Reshaping a minibinder for ribosomal protein uS5

A lone phenylalanine lies among valines and charged side chains at the site considered here, on small ribosomal subunit protein uS5 from Clostridioides difficile. Every structure and outcome below reflects a computed view of the interface, and none was measured in a laboratory.

The target sequence was: MLRRKPIDAGQLDLQEKVVEVRRVTKVVKGGRNFRFAALVVVGDENGHVGIGAGKAMEVPDAIKKAVEDAKKNLIVVPIVGTTIPHEVRGHFGAGNILIMPAVEGTGVIAGGPARAVLELAGLKDVRAKSLGSNNPRNMVNATIEGLNSLKTVEDIAKLRGKKVEELLG

The starting binder, 64 residues long, was: PTKEEIARRGVEEFLAIARRKGYKIDDNLYNMHEDLQDFFHRYAKENGVTVGLLLQALFERLDQ

In silico complex, binder last:
């Protein structure tokens, strides 16, 4: 998937949400060496979402770098109405997340890091449950992996030799 | 006031909320109670500062 031609982030109205900021260095004798690591989600709320990481001596700079990284990692999420086409699991490291379609009006039911990904992707009605690590990095990466593995109803119709309407009926 | 001073004021209110409610303070905002996360996002929006500046001010305050 990432080996395809990258999505042109410049054509999208991207919003950003900071998922994690951590200190990644310590004070040493005779001087200080501060670094921060930021993890962010970007998305257009219209089927495009990505995550990125960045490091810098100051938090605002780390976030800026993470945003630029996320723009290079955008994926396309198939949205059917207000939700995803089918249930899926995502895996990353110790992260394991179940993402389930939901009826209109349910809202986004998910832990904070996964919620950020789902909302910025443009999903309005979806449930996600962590089955593994609750670490923010693992959760957002697992959510992205799950969303990136979704098959559209058109993909399923093509594989089965059917029209989309026949599958929905 | 400077944006840095605005951010420091936001951090003091953030910490006051945490003390009043018994919420734990963590190095990672997103491990903390949703009320604290929501406060930083609202405060940033209402006062024309970024969440990044608030987080920088928080880390500096916690180091004192």
């Amino acid at each position: 998937m990432l080996r395809r031609k990258p999505i042109d982030a410049g054509q999208l109205d991207l919003q950003e949400k900071v998922v994690e900021v951590r200190r990644v260095t310590k004070v040493v004798k005779g001087g200080r060496n501060f670094r921060f690591a930021a993890l962010v989600v970007v998305g257009d709320e219209n089927g495009h979402v990505g995550i990125g990481a960045g490091k810098a001596m100051e938090v605002p700079d780390a976030i800026k770098k993470a945003v630029e990284d996320a723009k290079k990692n955008l994926i396309v999420v198939p949205i059917v109405g207000t939700t995803i086409p089918h249930e899926v699991r995502g895996h990353f490291g110790a992260g394991n997340i179940l993402i389930m379609p939901a009826v209109e009006g349910t809202g986004v039911i998910a832990g904070g890091p996964a919620r950020a990904v789902l909302e910025l992707a443009g999903l309005k009605d979806v449930r996600a449950k962590s089955l593994g690590s609750n670490n923010p990095r693992n959760m957002v990466n697992a959510t992205i992996e799950g969303l990136n593995s979704l098959k559209t109803v058109e993909d399923i119709a093509k594989l089965r030799g059917k029209k989309v309407e026949e599958l929905l009926g | 006031p400077t944006k840095e001073e605005i951010a420091r004021r936001g951090v003091e209110e953030f910490l006051a909320i945490a003390r009043r409610k018994g919420y734990k303070i963590d190095d990672n905002l997103y491990n903390m109670h949703e009320d604290l996360q929501d406060f930083f996002h609202r405060y940033a929006k209402e006062n024309g500062v970024t969440v990044g500046l608030l987080l920088q001010a928080l880390f500096e305050r916690l180091d004192q």

Each round tested one or two swaps in the parent sequence, meaning the best binder so far.

Round 1 made the swap L55I in the binder's third helix. The starting design had no reliable placement on the target, so the leucine's contacts were unknown. The change increased predicted affinity and was kept. I55 rested against target V21 and V59, suggesting that a branched, nonpolar side chain suited this valine patch.

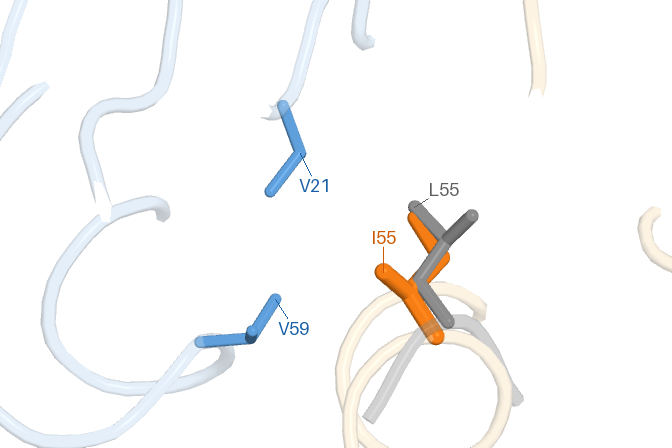
L55I beside target V21 and V59, with the old side chain gray, the new one orange and target residues blue. Dashes in these pictures mark polar contacts in a single prediction; the text goes by what most predictions agree on, which may be fewer bonds.

Round 2 combined Y30N and L62D. The loop tyrosine had lain against target V18 and V19 and hydrogen-bonded to the V18 backbone, while the third-helix leucine grazed target R23. The predicted effect was weaker binding, and the pair was dropped. The variant could not be placed with confidence. Losing nonpolar surface may have been responsible, though neither swap was isolated.

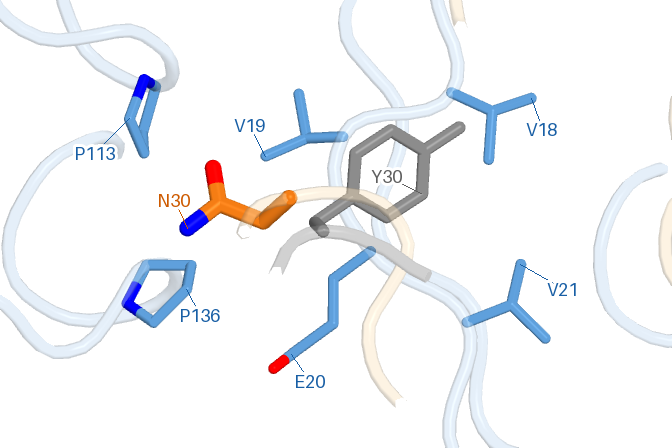
Y30N with nearby target residues, including V18, V19, E20 and V21.

Round 3 paired F14L, at a first-helix position without lasting target contact, with I55L, where isoleucine had touched target V21 and V59. The variant was predicted to bind about as before, so the parent sequence stood. L55 reached the same valines, while binder Y30 traded target V18 for G112 and P113. Leucine could apparently serve here too, leaving the gain in round 1 partly unexplained.

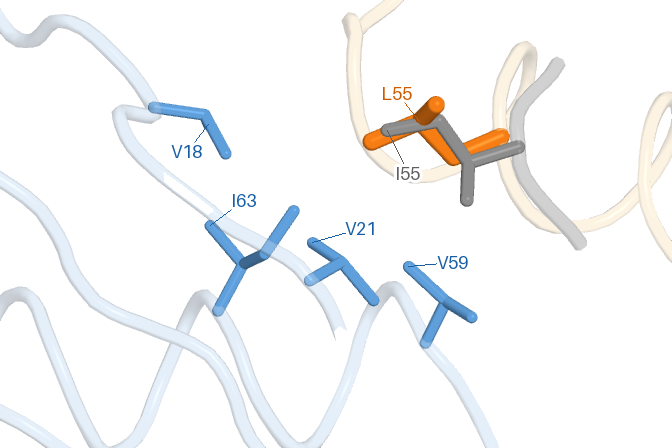
I55L among target V18, V21, V59 and I63.

Round 4 introduced N47H in the second helix and T50S in the following loop. Neither old residue had consistently touched the target. In short, better binding was predicted, and both were carried forward. S50 only brushed target P60 and H47 found no regular partner, so the contacts did not explain the improvement.

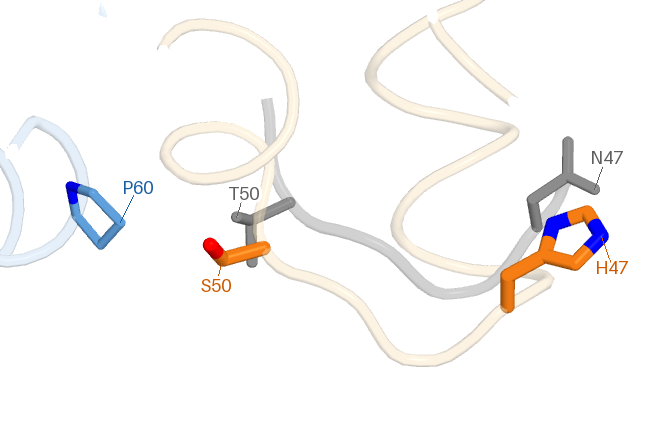
T50S and N47H, shown with target P60.

Round 5 tested E34P in the second helix, where the glutamate had held no stable contact. The change raised modelled affinity and joined the parent sequence. Proline made no stable contact either at this stage. Its ring restricts the backbone, so an effect on the binder's local shape was one possibility.

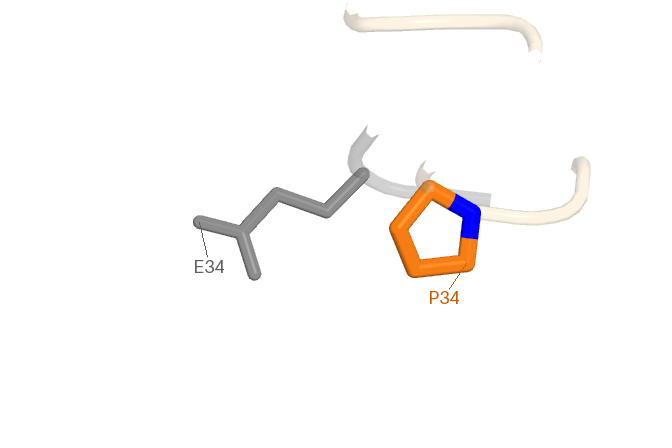
E34P, with no target residue near enough to draw.

Round 6 tried G52I in the third helix, where glycine had lightly touched target V59, P60 and I63. The expected effect was much weaker binding, and glycine stayed. No dependable bound arrangement emerged, perhaps because a bulky side chain obstructed the helix's close approach.

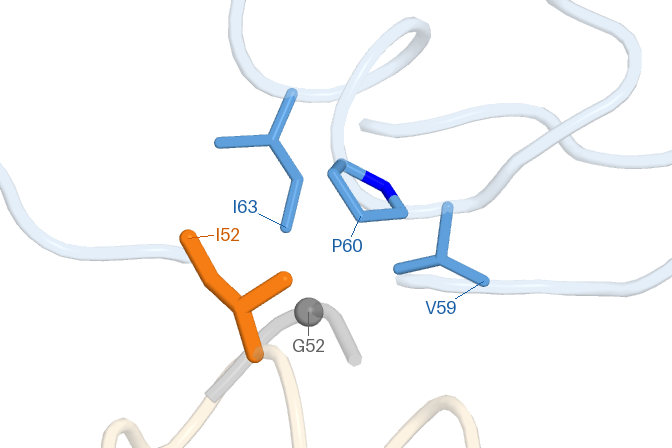
G52I beside target V59, P60 and I63.

Round 7 combined M32E and Q56E. The loop methionine had lacked a regular partner, whereas the third-helix glutamine lay against target F36, E58 and V59 and hydrogen-bonded to the V59 backbone. With both swaps, the binder was predicted to bind far more tightly, and it became the parent sequence.

The binder shifted on the target. E56 met target V59 and P60 despite the like charge of nearby target E58, while E32 made no lasting contact. Binder D27 gained a salt bridge to target R23, binder N31 met target E20, and binder Y30 recovered a hydrogen bond to the target V18 backbone. The repositioning probably outweighed the repulsion, but neither swap could be credited alone.

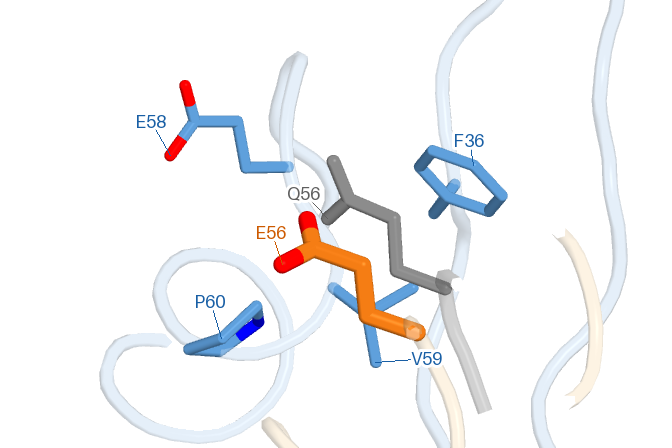
Q56E with target F36, E58, V59 and P60.

Round 8 made F59V in the third helix. The phenylalanine had contacted target V21, R23, F36 and V59, with a backbone hydrogen bond to R23. Little change in binding was predicted, and the parent sequence was retained. Valine reached only target F36, and the salt bridge from binder D27 disappeared. The contacts did not explain why these losses were tolerated.

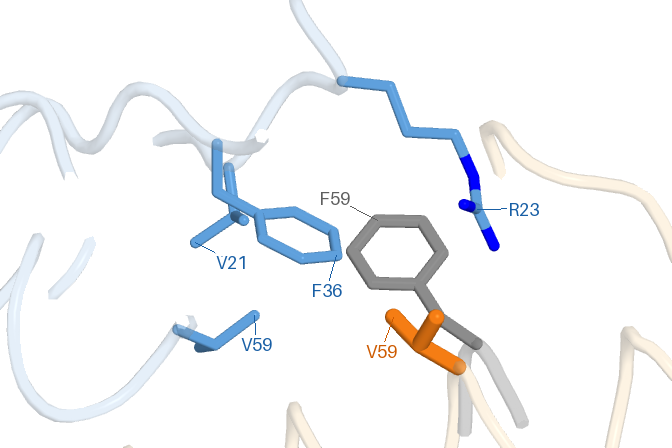
F59V among target V21, R23, F36 and V59.

Round 9 tested H41R in the second helix. Histidine had leaned on target K17 and V18 and hydrogen-bonded to the V18 backbone. The change left predicted affinity about level and was not kept. Arginine still touched target K17, bringing positive charges together, while binder E56 gained a hydrogen bond to the target V59 backbone. These effects may have offset each other.

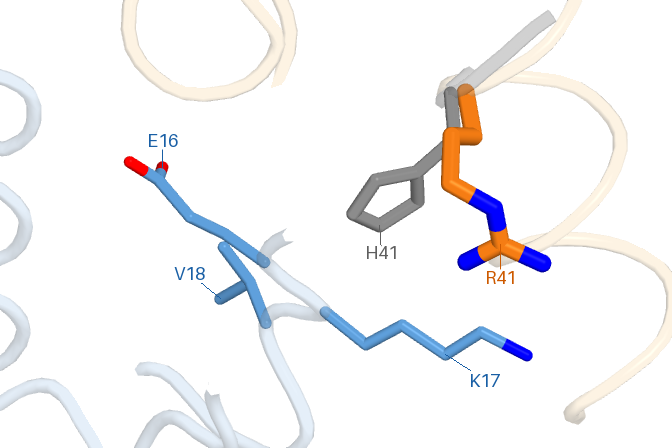
H41R beside target E16, K17 and V18.

Round 10 joined G52F with I55L. The glycine had skimmed target V59, P60 and I63, and the isoleucine by now touched target V18, V21 and V59. Binding was expected to weaken, so both swaps were discarded. F52 met target P60, I63 and K64, but L55 touched only target V18 and I63, and binder H41 and V51 lost target V18. Since leucine had been tolerated earlier, bulk at position 52 was the likelier cause.

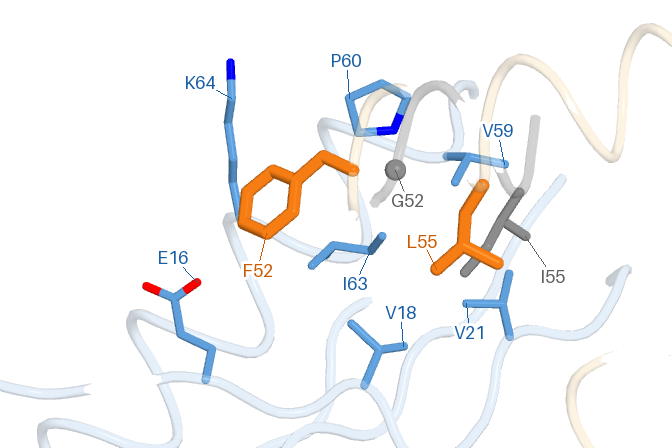
I55L and G52F with target residues including V18, V21, V59, P60, I63 and K64.

Round 11 made Y30E, replacing the tyrosine that contacted target V18 and bonded to its backbone. This variant was modelled as binding far more loosely and was rejected. E30 lay against target E20 and P136, and the binder loop rearranged, with N31 losing its hold on target E20 and V21. Loss of the ring and repulsion from target E20 plausibly both contributed.

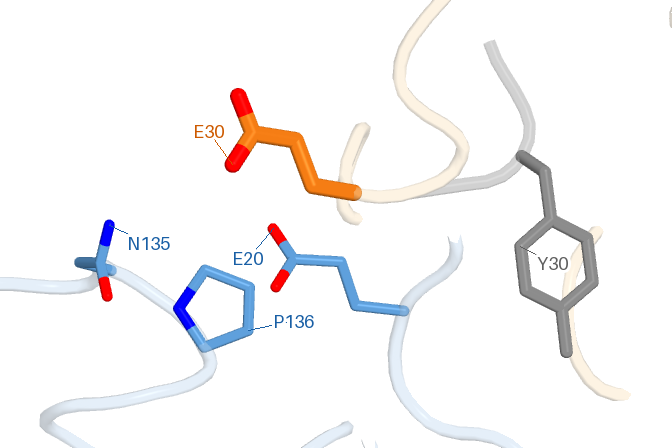
Y30E with target E20, N135 and P136, the old binder overlaid on the new pose.

Round 12 paired H41Y with I55L. Histidine had touched target K17 and V18, and isoleucine target V18, V21 and V59. In brief, predicted binding was about the same, and neither swap was adopted. Y41 preserved the contact with target K17 and the hydrogen bond to the V18 backbone, while L55 touched only target V18. Binder Q37 moved its hydrogen bond from the target V19 backbone to K17, suggesting some room for adjustment along this strand.

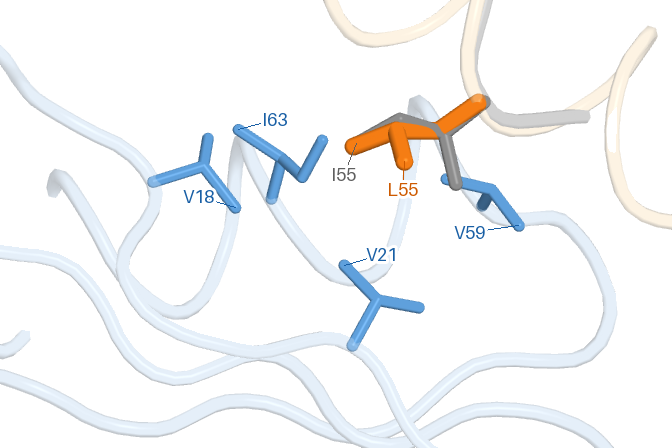
I55L shown against target V18, V21, V59 and I63.

Round 13 combined P34E with H41Y. Proline now rested on target G112, and histidine on target K17 and V18. The changes did not appreciably alter computed affinity, and the parent sequence stood. E34 formed a salt bridge with target R115, and Y41 again kept the backbone hydrogen bond. Proline thus seemed dispensable in this setting, possibly because the charge pair compensated.

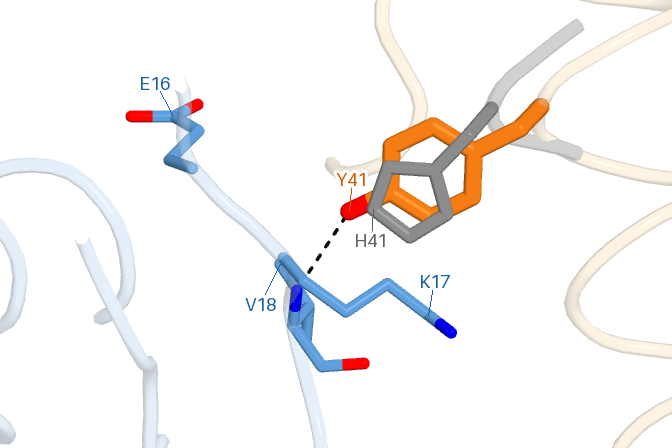
H41Y beside target E16, K17 and V18.

Round 14 tried Y30G, removing the side chain that engaged target V18. The predicted effect was much weaker binding, so tyrosine remained. Glycine held no lasting contact, binder D27 lost its salt bridge, and binder N31 again left target E20 and V21. With no charge introduced, this suggested that tyrosine itself helped position the loop.

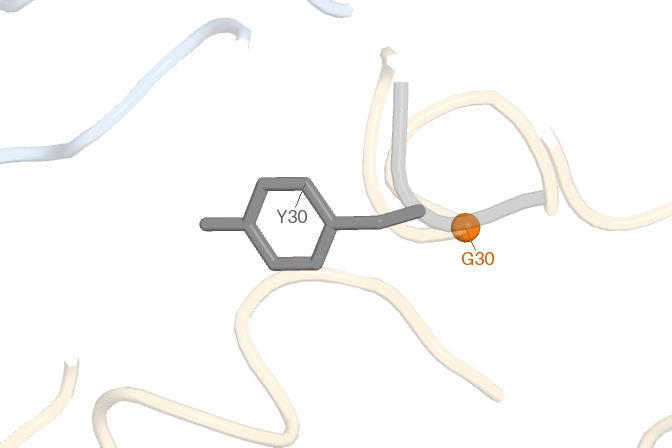
Y30G, with the old binder overlaid on the new pose and no target residue near enough to draw.

Round 15 combined D38W in the second helix with V51Y in the third. Aspartate had formed a salt bridge with target K17, and valine had touched target V18. The resulting binder was expected to hold far more loosely and was set aside. Neither aromatic residue found a consistent partner, and binder Y30, P34 and Q37 also lost contacts. The missing charge pair, crowding, or both could have been responsible.

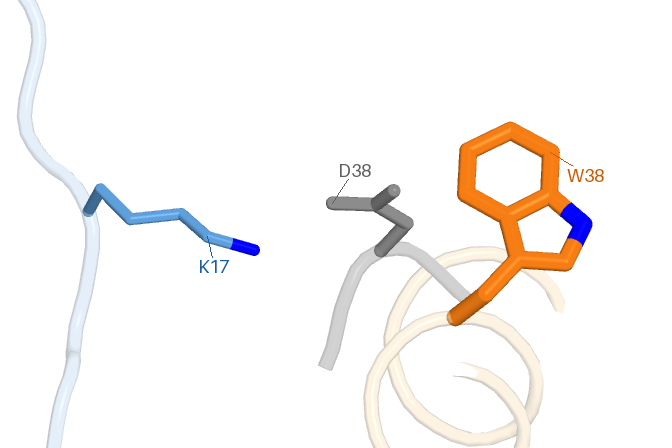
D38W with target K17.

The best design overall came from round 7 and carried M32E, E34P, N47H, T50S, L55I and Q56E. It had a confidently modelled interface and far better predicted binding than the start.

Its sequence was: PTKEEIARRGVEEFLAIARRKGYKIDDNLYNEHPDLQDFFHRYAKEHGVSVGLLIEALFERLDQ

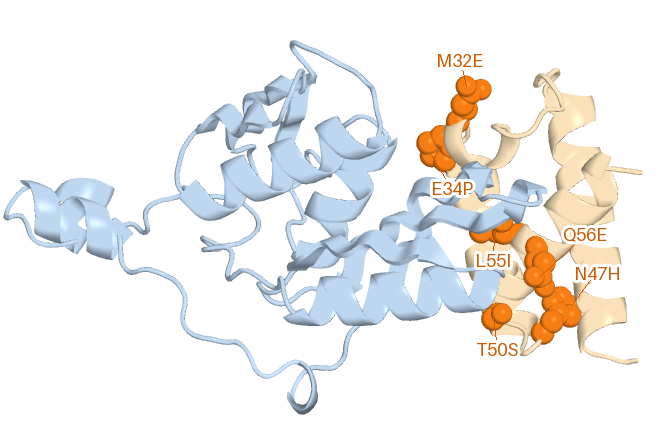
The final complex, with the target pale blue, the binder pale orange and side chains that differ from the start as orange spheres.

Against this target, the predictions favored nonpolar cover for target V18, V21 and V59, supplied by binder V51, I55 and F59, with F59 also reaching target F36. They favored hydrogen bonds to the target strand's backbone from binder Y30, N31, Q37 and H41, among which Y30 had the strongest support. Acidic binder residues completed the modelled interface, with D38 facing target K17, D27 and D63 facing target R23, and E56 resting on target V59 and P60.

Binder positions 34, 41, 55 and 59 tolerated alternatives in at least some settings. The predictions favored keeping tyrosine at 30 and glycine at 52, and avoiding the joint introduction of large aromatic side chains at 38 and 51.